A tryptophan sits on a beta strand of our target, with a tyrosine next in line and a helical stretch rich in nonpolar side chains close by. The target is a DUF4911 domain-containing protein from Desulfobulbaceae, possibly just one domain of it, and the binder is a nanobody. Every structure and binding outcome here comes from computation, not from measurement.

Here is the target: MTNHALVEWYLCIRPEKISWLRFILEGYDGLALLSTVSAPTGLVRMQTLECRFMETMRLLEALAGDLSPYRREA

And here is the starting nanobody: EVQLQASGGGFVQPGGSLRLSCAASGATSSNKSIGWFRQAPGKEREFVSAIMEGRLVIHYYADSVKGRFTISRDNSKNTVYLQMNSLRAEDTATYYCAWVRWDGPRVVADYWGQGTQVTVSS

In silico complex, binder last:
Amino acid sequence: MTNHALVEWYLCIRPEKISWLRFILEGYDGLALLSTVSAPTGLVRMQTLECRFMETMRLLEALAGDLSPYRREA
Amino acid sequence: EVQLQASGGGFVQPGGSLRLSCAASGATSSNKSIGWFRQAPGKEREFVSAIMEGRLVIHYYADSVKGRFTISRDNSKNTVYLQMNSLRAEDTATYYCAWVRWDGPRVVADYWGQGTQVTVSS
Repeated sequence: MTNHALVEWYLCIRPEKISWLRFILEGYDGLALLSTVSAPTGLVRMQTLECRFMETMRLLEALAGDLSPYRREA
Repeated sequence: EVQLQASGGGFVQPGGSLRLSCAASGATSSNKSIGWFRQAPGKEREFVSAIMEGRLVIHYYADSVKGRFTISRDNSKNTVYLQMNSLRAEDTATYYCAWVRWDGPRVVADYWGQGTQVTVSS
């Protein structure tokens, strides 16, 4: 399992951005899998291969302004 | 130095619930990642859960607690909670909160404050 281990974690994003994020991830050909945990609250589960975790984090950082349900940070 | 205080432990029967609190002081708590670790007697400390702060907020859990424990932070961001439901005997441990960071896909802690004891026993 170590060679193909999945890292599983959770995000809270704007509910209206769930399908957009899923679409973006599908365009990156298996970078991460997104499952909706609670659509009304925007809670999603992410699964990424360990070897691609940092790549996935960099992508999410780039999208954070569009995804974050919280106040914009300065 | 010890800027995090864990509290809320106690004795509970299997299947019960507890909510642990980790109080953080100062402005550094508002944008800092905080995690929970636990240590049972004779065992190594193990990761339980973390709230990873950044432009997005990530909640992360050890496999052994997924679906039973929920990490959250209050609106003031001074306190992080660990809601522990469906407790089992194997959850018995001293629980610690710590400042954490990513180390690749792993969560690592830089410092451990005093812990709070959770005992699950019939």

Numbering runs sequentially along each chain, with no antibody scheme. At the outset, the nanobody's CDR2 lies along the target strand bearing that tryptophan, Trp9, and its neighbour Tyr10, while CDR3 reaches the target's Phe53. Substitutions are always in the nanobody, and each mutant is compared with the parent, meaning the best design so far.

We begin with Ile58 to Trp and His59 to Ile in CDR2, together with Trp102 to Val in CDR3, and the result is a predicted loss. In the parent, Ile58 rests against the target's Trp9 and Met57, His59 makes a backbone hydrogen bond to its Tyr10, and Trp102 covers its Phe53. The mutant cannot be placed reliably. Crowding at 58 or lost surface at 102 could be responsible, but we cannot separate the three changes.

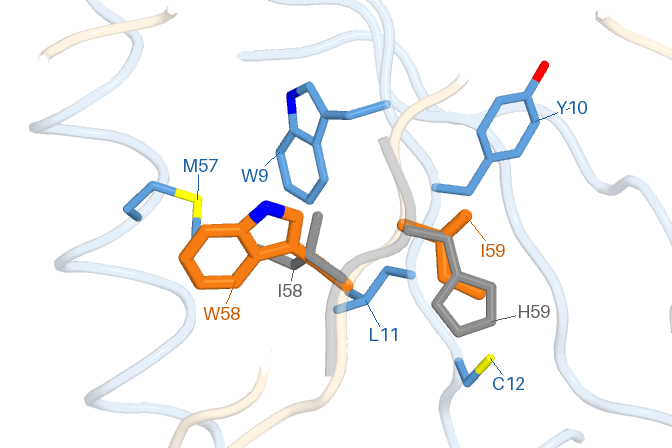
Ile58 to Trp and His59 to Ile near the target's Trp9, Tyr10 and Met57, with old side chains gray, new ones orange and target residues blue. Each close-up shows one of several predicted models, with close polar atoms joined by dashes; the description keeps to bonds found in a majority of the models.

Asn31 to Arg, in CDR1, leaves the modelled interface about as it was. The asparagine has no lasting contact with the target, and the longer arginine only grazes its Tyr70, apparently too lightly to matter.

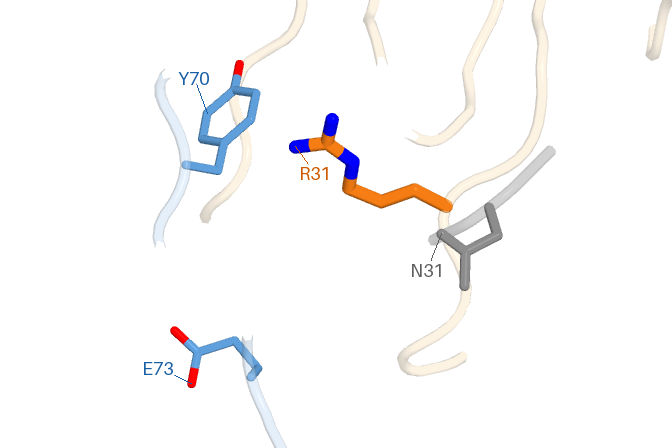
Asn31 to Arg, with the target's Tyr70 and Glu73.

Now take Pro105 to Ala in CDR3, for which the prediction is essentially unchanged. Both residues lie against the target's Glu50 and Phe53, so the proline ring seems dispensable here.

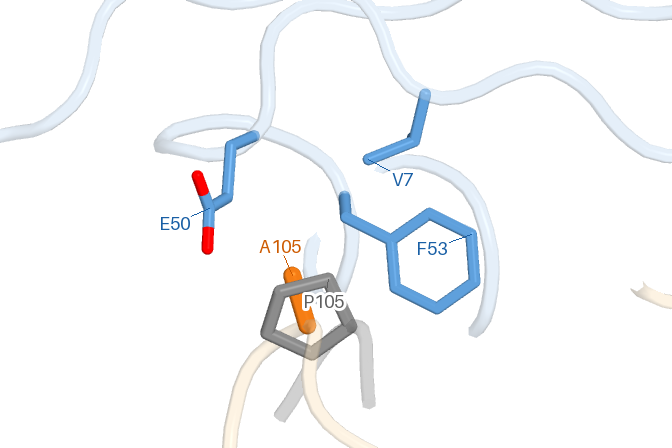
Pro105 to Ala beside the target's Val7, Glu50 and Phe53.

Three CDR2 substitutions come together, Arg55 to Tyr, Leu56 to Phe and Val57 to Ile, and the modelled interface holds level. Tyr55 stays against the target's Glu61 and Ala64 and reaches Arg71, trading a hydrogen bond to the Glu61 backbone for a backbone bond to Ser68. Leu56 sits in a largely hydrophobic pocket formed by the target's Leu11, Leu60, Ala64, Leu67 and Ser68; phenylalanine keeps all of these and adds Ile13. Ile57 meets the target's Tyr70 as valine does. The larger side chains seem to fit, without net benefit, and the parent stays.

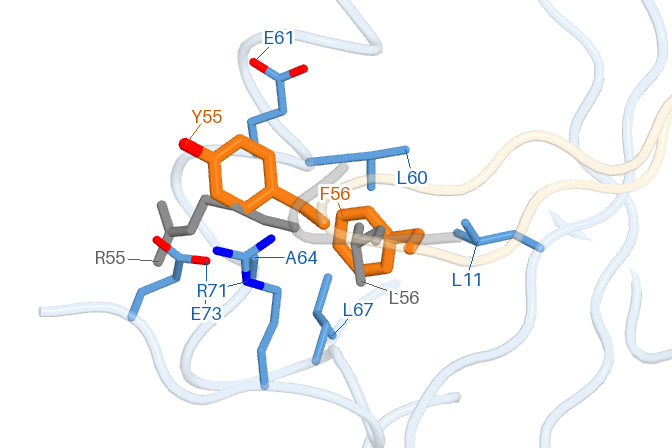
Leu56 to Phe and Arg55 to Tyr among the target's Leu11, Leu60, Glu61, Ala64, Leu67 and Arg71.

Arg55 to Lys, on its own, brings neither a predicted gain nor a loss. Lysine still lies along the target's Glu61 and Ala64 but drops the hydrogen bond to the Glu61 backbone. That bond, we can infer, contributes little.

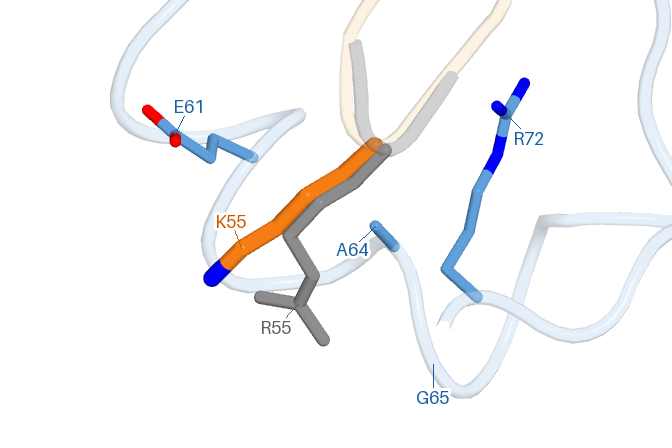
Arg55 to Lys, with the target's Glu61, Ala64, Gly65 and Arg72.

With Leu56 to Arg, the modelled interface deteriorates sharply. Leucine nestles among the target's Leu11, Leu60, Ala64 and Leu67, whereas the arginine mutant has no dependable binding arrangement. Burying a charge among hydrocarbon side chains is costly, and that is the likely trouble.

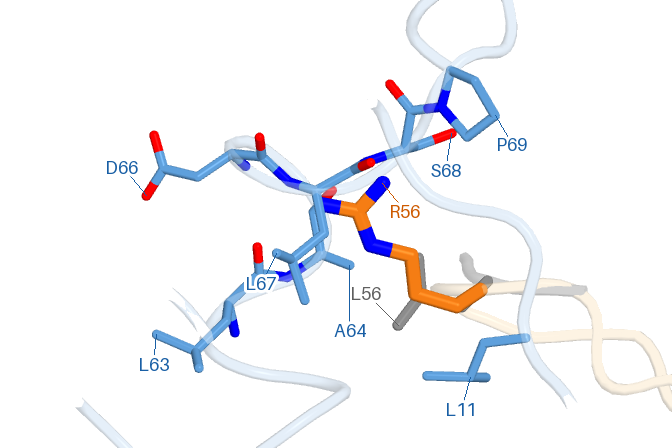
Leu56 to Arg, laid onto the parent's pose, with the target's Leu11, Ala64, Leu67 and Ser68.

Over in CDR3, Gly104 to Phe gives a predicted gain. Glycine has no side chain and only skims the target's Phe53 and Met54. The new ring settles against its Val7, Glu50 and Phe53, while the nanobody's Pro105 gives up contact with Phe53. The ring probably covers nonpolar surface that glycine leaves open. This mutant becomes the parent.

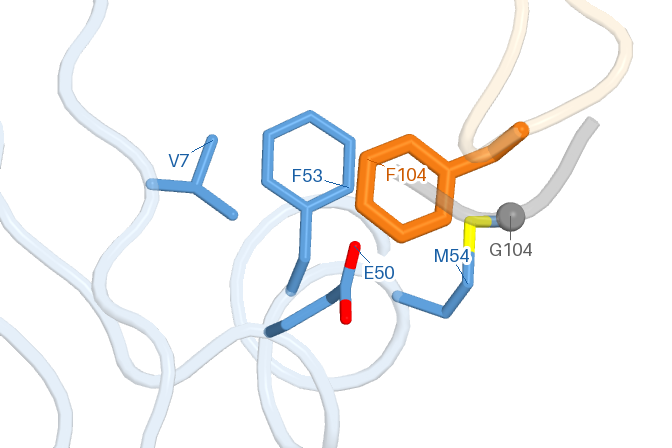
Gly104 to Phe beside the target's Val7, Glu50, Phe53 and Met54.

Next we combine Glu53 to Ile and His59 to Tyr in CDR2 with Phe104 to Leu, and the prediction hardly moves. Position 53 loses its faint touch on the target's Tyr70. Tyr59 keeps the backbone bond to the target's Tyr10 and adds side-chain contact with it. Leu104 leaves the target's Val7 and Glu50 to sit against Phe53, Met54 and Met57, and the nanobody's Trp102 also reaches Met57. Leucine may be a workable alternative at 104, although gains and losses could be cancelling. We keep the parent.

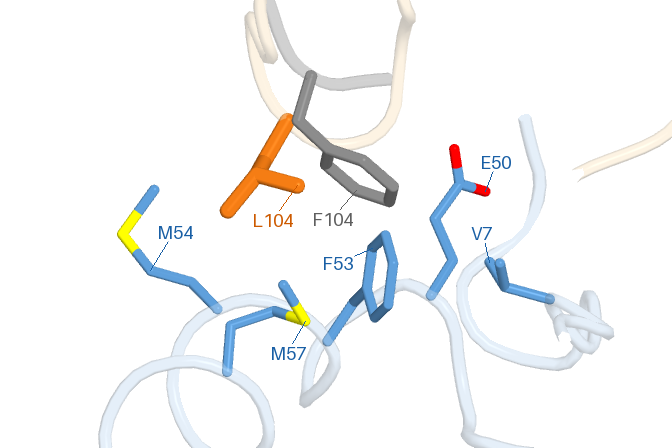
Phe104 to Leu, with the target's Val7, Glu50, Phe53, Met54 and Met57.

Leu56 to Thr produces a large predicted loss. Threonine retains the target's Leu11 and Ala64 but no longer reaches Leu60, Leu67 or Ser68. Being shorter and carrying a hydroxyl, it presumably leaves the pocket underfilled and poorly matched, even with no charge involved.

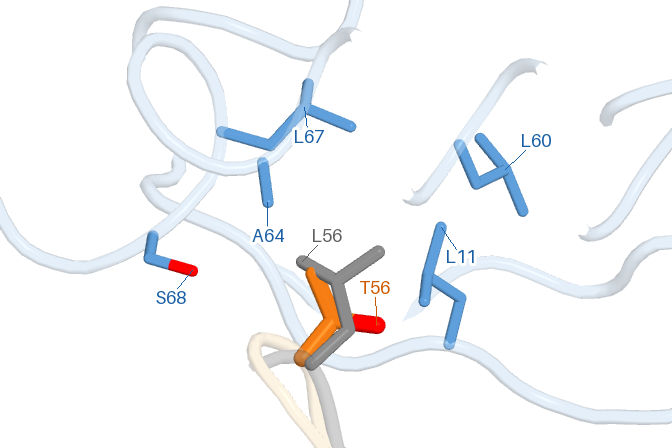
Leu56 to Thr among the target's Leu11, Leu60, Ala64, Leu67 and Ser68.

Consider Ser33 to Asn in CDR1, with Val57 to Ile and His59 to Phe in CDR2: the modelled interface improves. Position 33 stays clear of the target. In the current parent, Val57 has a backbone hydrogen bond to the target's Cys12 and touches Tyr70, and isoleucine preserves both. Phe59 keeps the backbone bond to the target's Tyr10 and now lays its ring against Tyr10 and Leu43. Adding nonpolar contact over paired strands is a plausible explanation, but no substitution is tested alone. All three pass into the new parent.

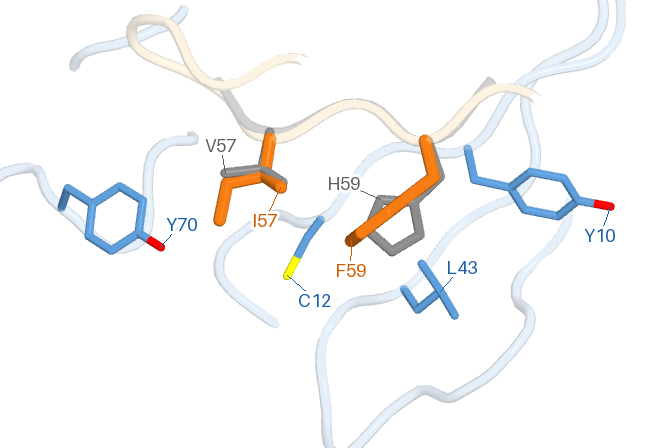
Val57 to Ile and His59 to Phe, with the target's Tyr10, Cys12, Leu43 and Tyr70.

Arg106 to Lys, in CDR3, makes no appreciable difference to the prediction. Neither side chain holds a contact with the target, and the positive charge is conserved.

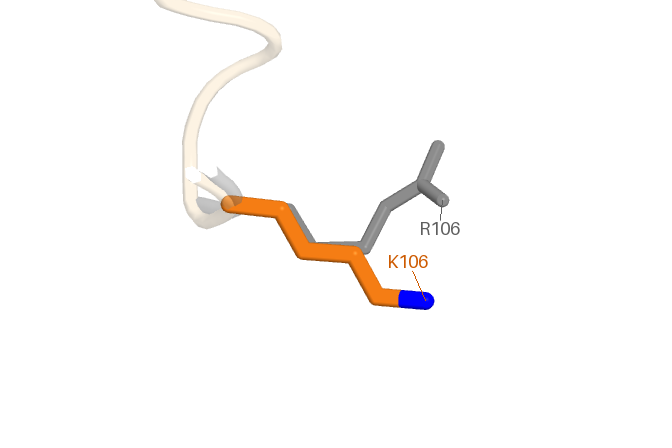
Arg106 to Lys, with no target residue near enough to draw.

When we make Leu56 to Pro, the predicted loss is severe. Proline touches the target's Leu11 and Ile13 but abandons Leu60, Ala64, Leu67 and Ser68. The neighbours shift too: the nanobody's Ile57 loses its backbone bond to Cys12, and its Phe59 leaves Leu43 for Leu11 and Cys12. Proline restricts the backbone and has no amide hydrogen to donate, so it probably disturbs the strand pairing as well as vacating much of the pocket.

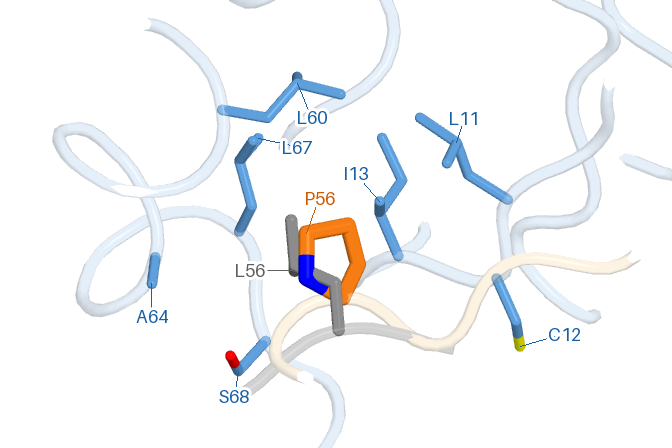
Leu56 to Pro, with the target's Leu11, Cys12, Ile13, Leu60, Ala64 and Leu67.

For Phe104 to Arg, the modelled interface deteriorates greatly. In this parent the ring contacts the target's Val7, Glu50, Phe53 and Met54; arginine keeps hold of none of them, even the oppositely charged Glu50. Elsewhere, the target's Glu8 gains a salt bridge with framework Lys66 and a contact with Tyr60, but also comes near the like-charged Asp63. The patch around position 104 appears to want nonpolar cover more than a charge partner.

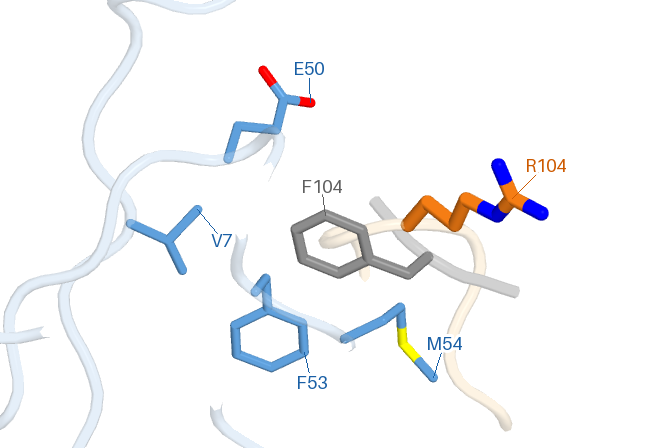
Phe104 to Arg beside the target's Val7, Glu50, Phe53 and Met54.

Phe104 to Tyr adds just a hydroxyl, and it gives a predicted loss. Tyrosine remains against the target's Glu50, Phe53 and Met54 and forms a hydrogen bond to the Glu50 backbone, but it loses Val7. Perhaps accommodating the hydroxyl shifts the ring. Notice that a new hydrogen bond need not make a better design.

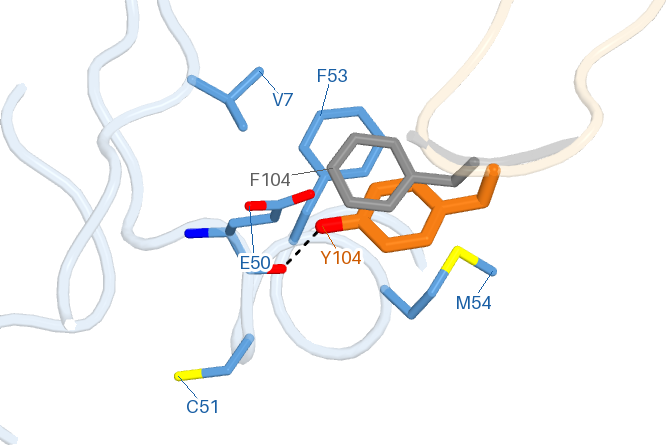
Phe104 to Tyr, with the target's Val7, Glu50, Cys51, Phe53 and Met54.

The modelled interface also deteriorates with Phe104 to Ile. Isoleucine keeps only the target's Met54, letting go of Val7, Glu50 and Phe53. Since leucine does reach Phe53 in the earlier combination, shape seems to matter alongside hydrophobicity, with isoleucine's branch near the backbone a possible handicap.

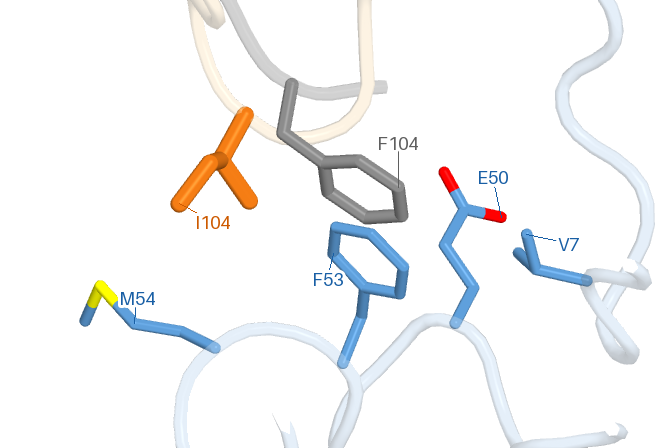
Phe104 to Ile near the target's Val7, Glu50, Phe53 and Met54.

Putting together Ile57 to Asn, Phe59 to His and Phe104 to Gly leads to a large predicted loss. Asn57 touches the target's Cys12 but loses Tyr70 and the backbone bond to Cys12, which the nanobody's Leu56 now makes. His59 stays with the target's Tyr10 but loses Leu43, and Gly104 merely brushes Phe53. Framework Lys66 regains its salt bridge to the target's Glu8, without rescuing the design. Two of these substitutions restore starting residues, and we know glycine at 104 fares worse than phenylalanine, but we cannot apportion the whole loss.

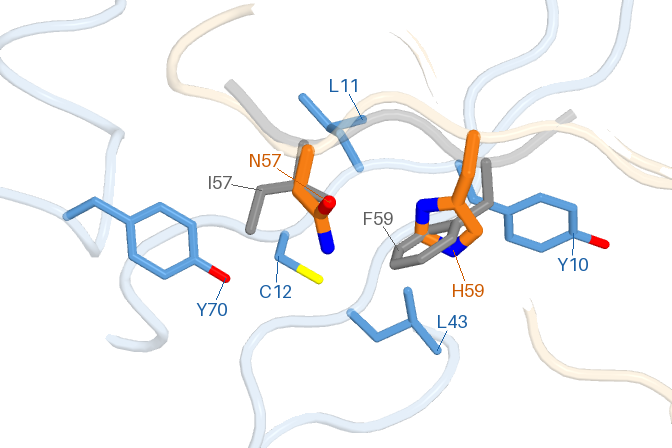
Phe59 to His and Ile57 to Asn, with the target's Tyr10, Leu11, Cys12, Leu43 and Tyr70.

Now one substitution in each loop: Lys32 to Tyr in CDR1, Glu53 to Asp in CDR2 and Asp103 to Glu in CDR3. Together they yield a predicted gain. Positions 32 and 103 have no persistent target contact before or after, and position 53 just grazes the target's Tyr70 either way. The contacts do not explain the gain, and this mutant takes over as parent.

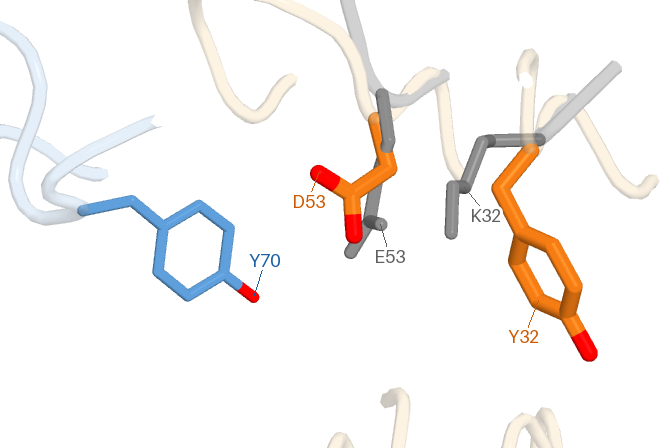
Glu53 to Asp and Lys32 to Tyr, with the target's Tyr70.

With Met52 to Phe, in CDR2, the modelled interface improves. Neither residue makes a lasting contact with the target, so there is no direct explanation; the ring might support the loop from within, but that is conjecture. We keep the substitution.

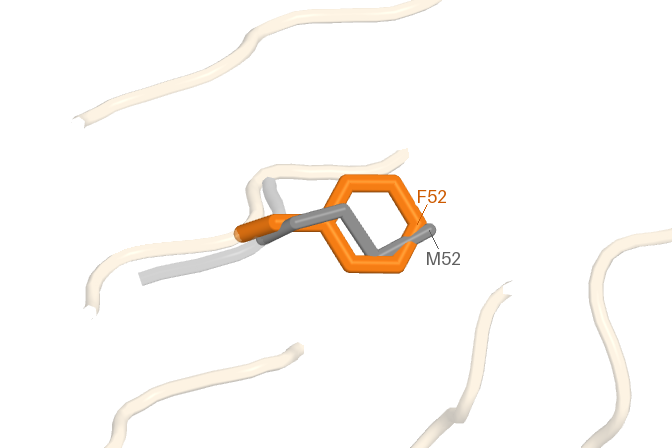
Met52 to Phe, with no target residue within drawing range.

That mutant is the best design overall, with a confidently modelled interface and a large predicted gain over the start. It carries Tyr32, Asn33, Phe52, Asp53, Ile57, Phe59, Glu103 and Phe104.

Its sequence is: EVQLQASGGGFVQPGGSLRLSCAASGATSSNYNIGWFRQAPGKEREFVSAIFDGRLIIFYYADSVKGRFTISRDNSKNTVYLQMNSLRAEDTATYYCAWVRWEFPRVVADYWGQGTQVTVSS

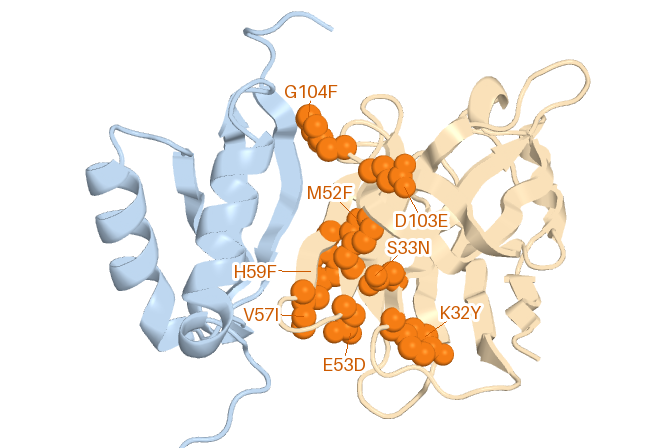
The whole final complex, with the target pale blue, the nanobody pale orange and side chains that differ from the start as orange spheres.

So what does this target want? The predictions favor a CDR2 that pairs with its strand, through backbone bonds from nanobody positions 57 and 59 to the target's Cys12 and Tyr10, and that presents nonpolar side chains along the way. Position 56 needs a sizeable hydrophobic residue for the pocket of Leu11, Leu60, Ala64 and Leu67: leucine serves, and phenylalanine is tolerated in combination. The best design sets Ile57 against the target's Cys12, Pro69 and Tyr70, Ile58 against Trp9 and Met57, and Phe59 against Tyr10 and Leu43, though none of those three choices is tested alone. At the edge, its Asp53 hydrogen bonds to the target's Tyr70.

In CDR3, the predictions favor phenylalanine at 104, covering the target's Val7, Glu50 and Phe53, with Trp102 retained against that same Phe53. Nanobody positions 31, 55, 105 and 106 accept the changes tried, and Phe52 is preferred without touching the target. The computed results argue against arginine, threonine or proline at 56, against glycine, arginine, tyrosine or isoleucine at 104, and against giving up well-fitted nonpolar contact for a hydrogen bond or a charge.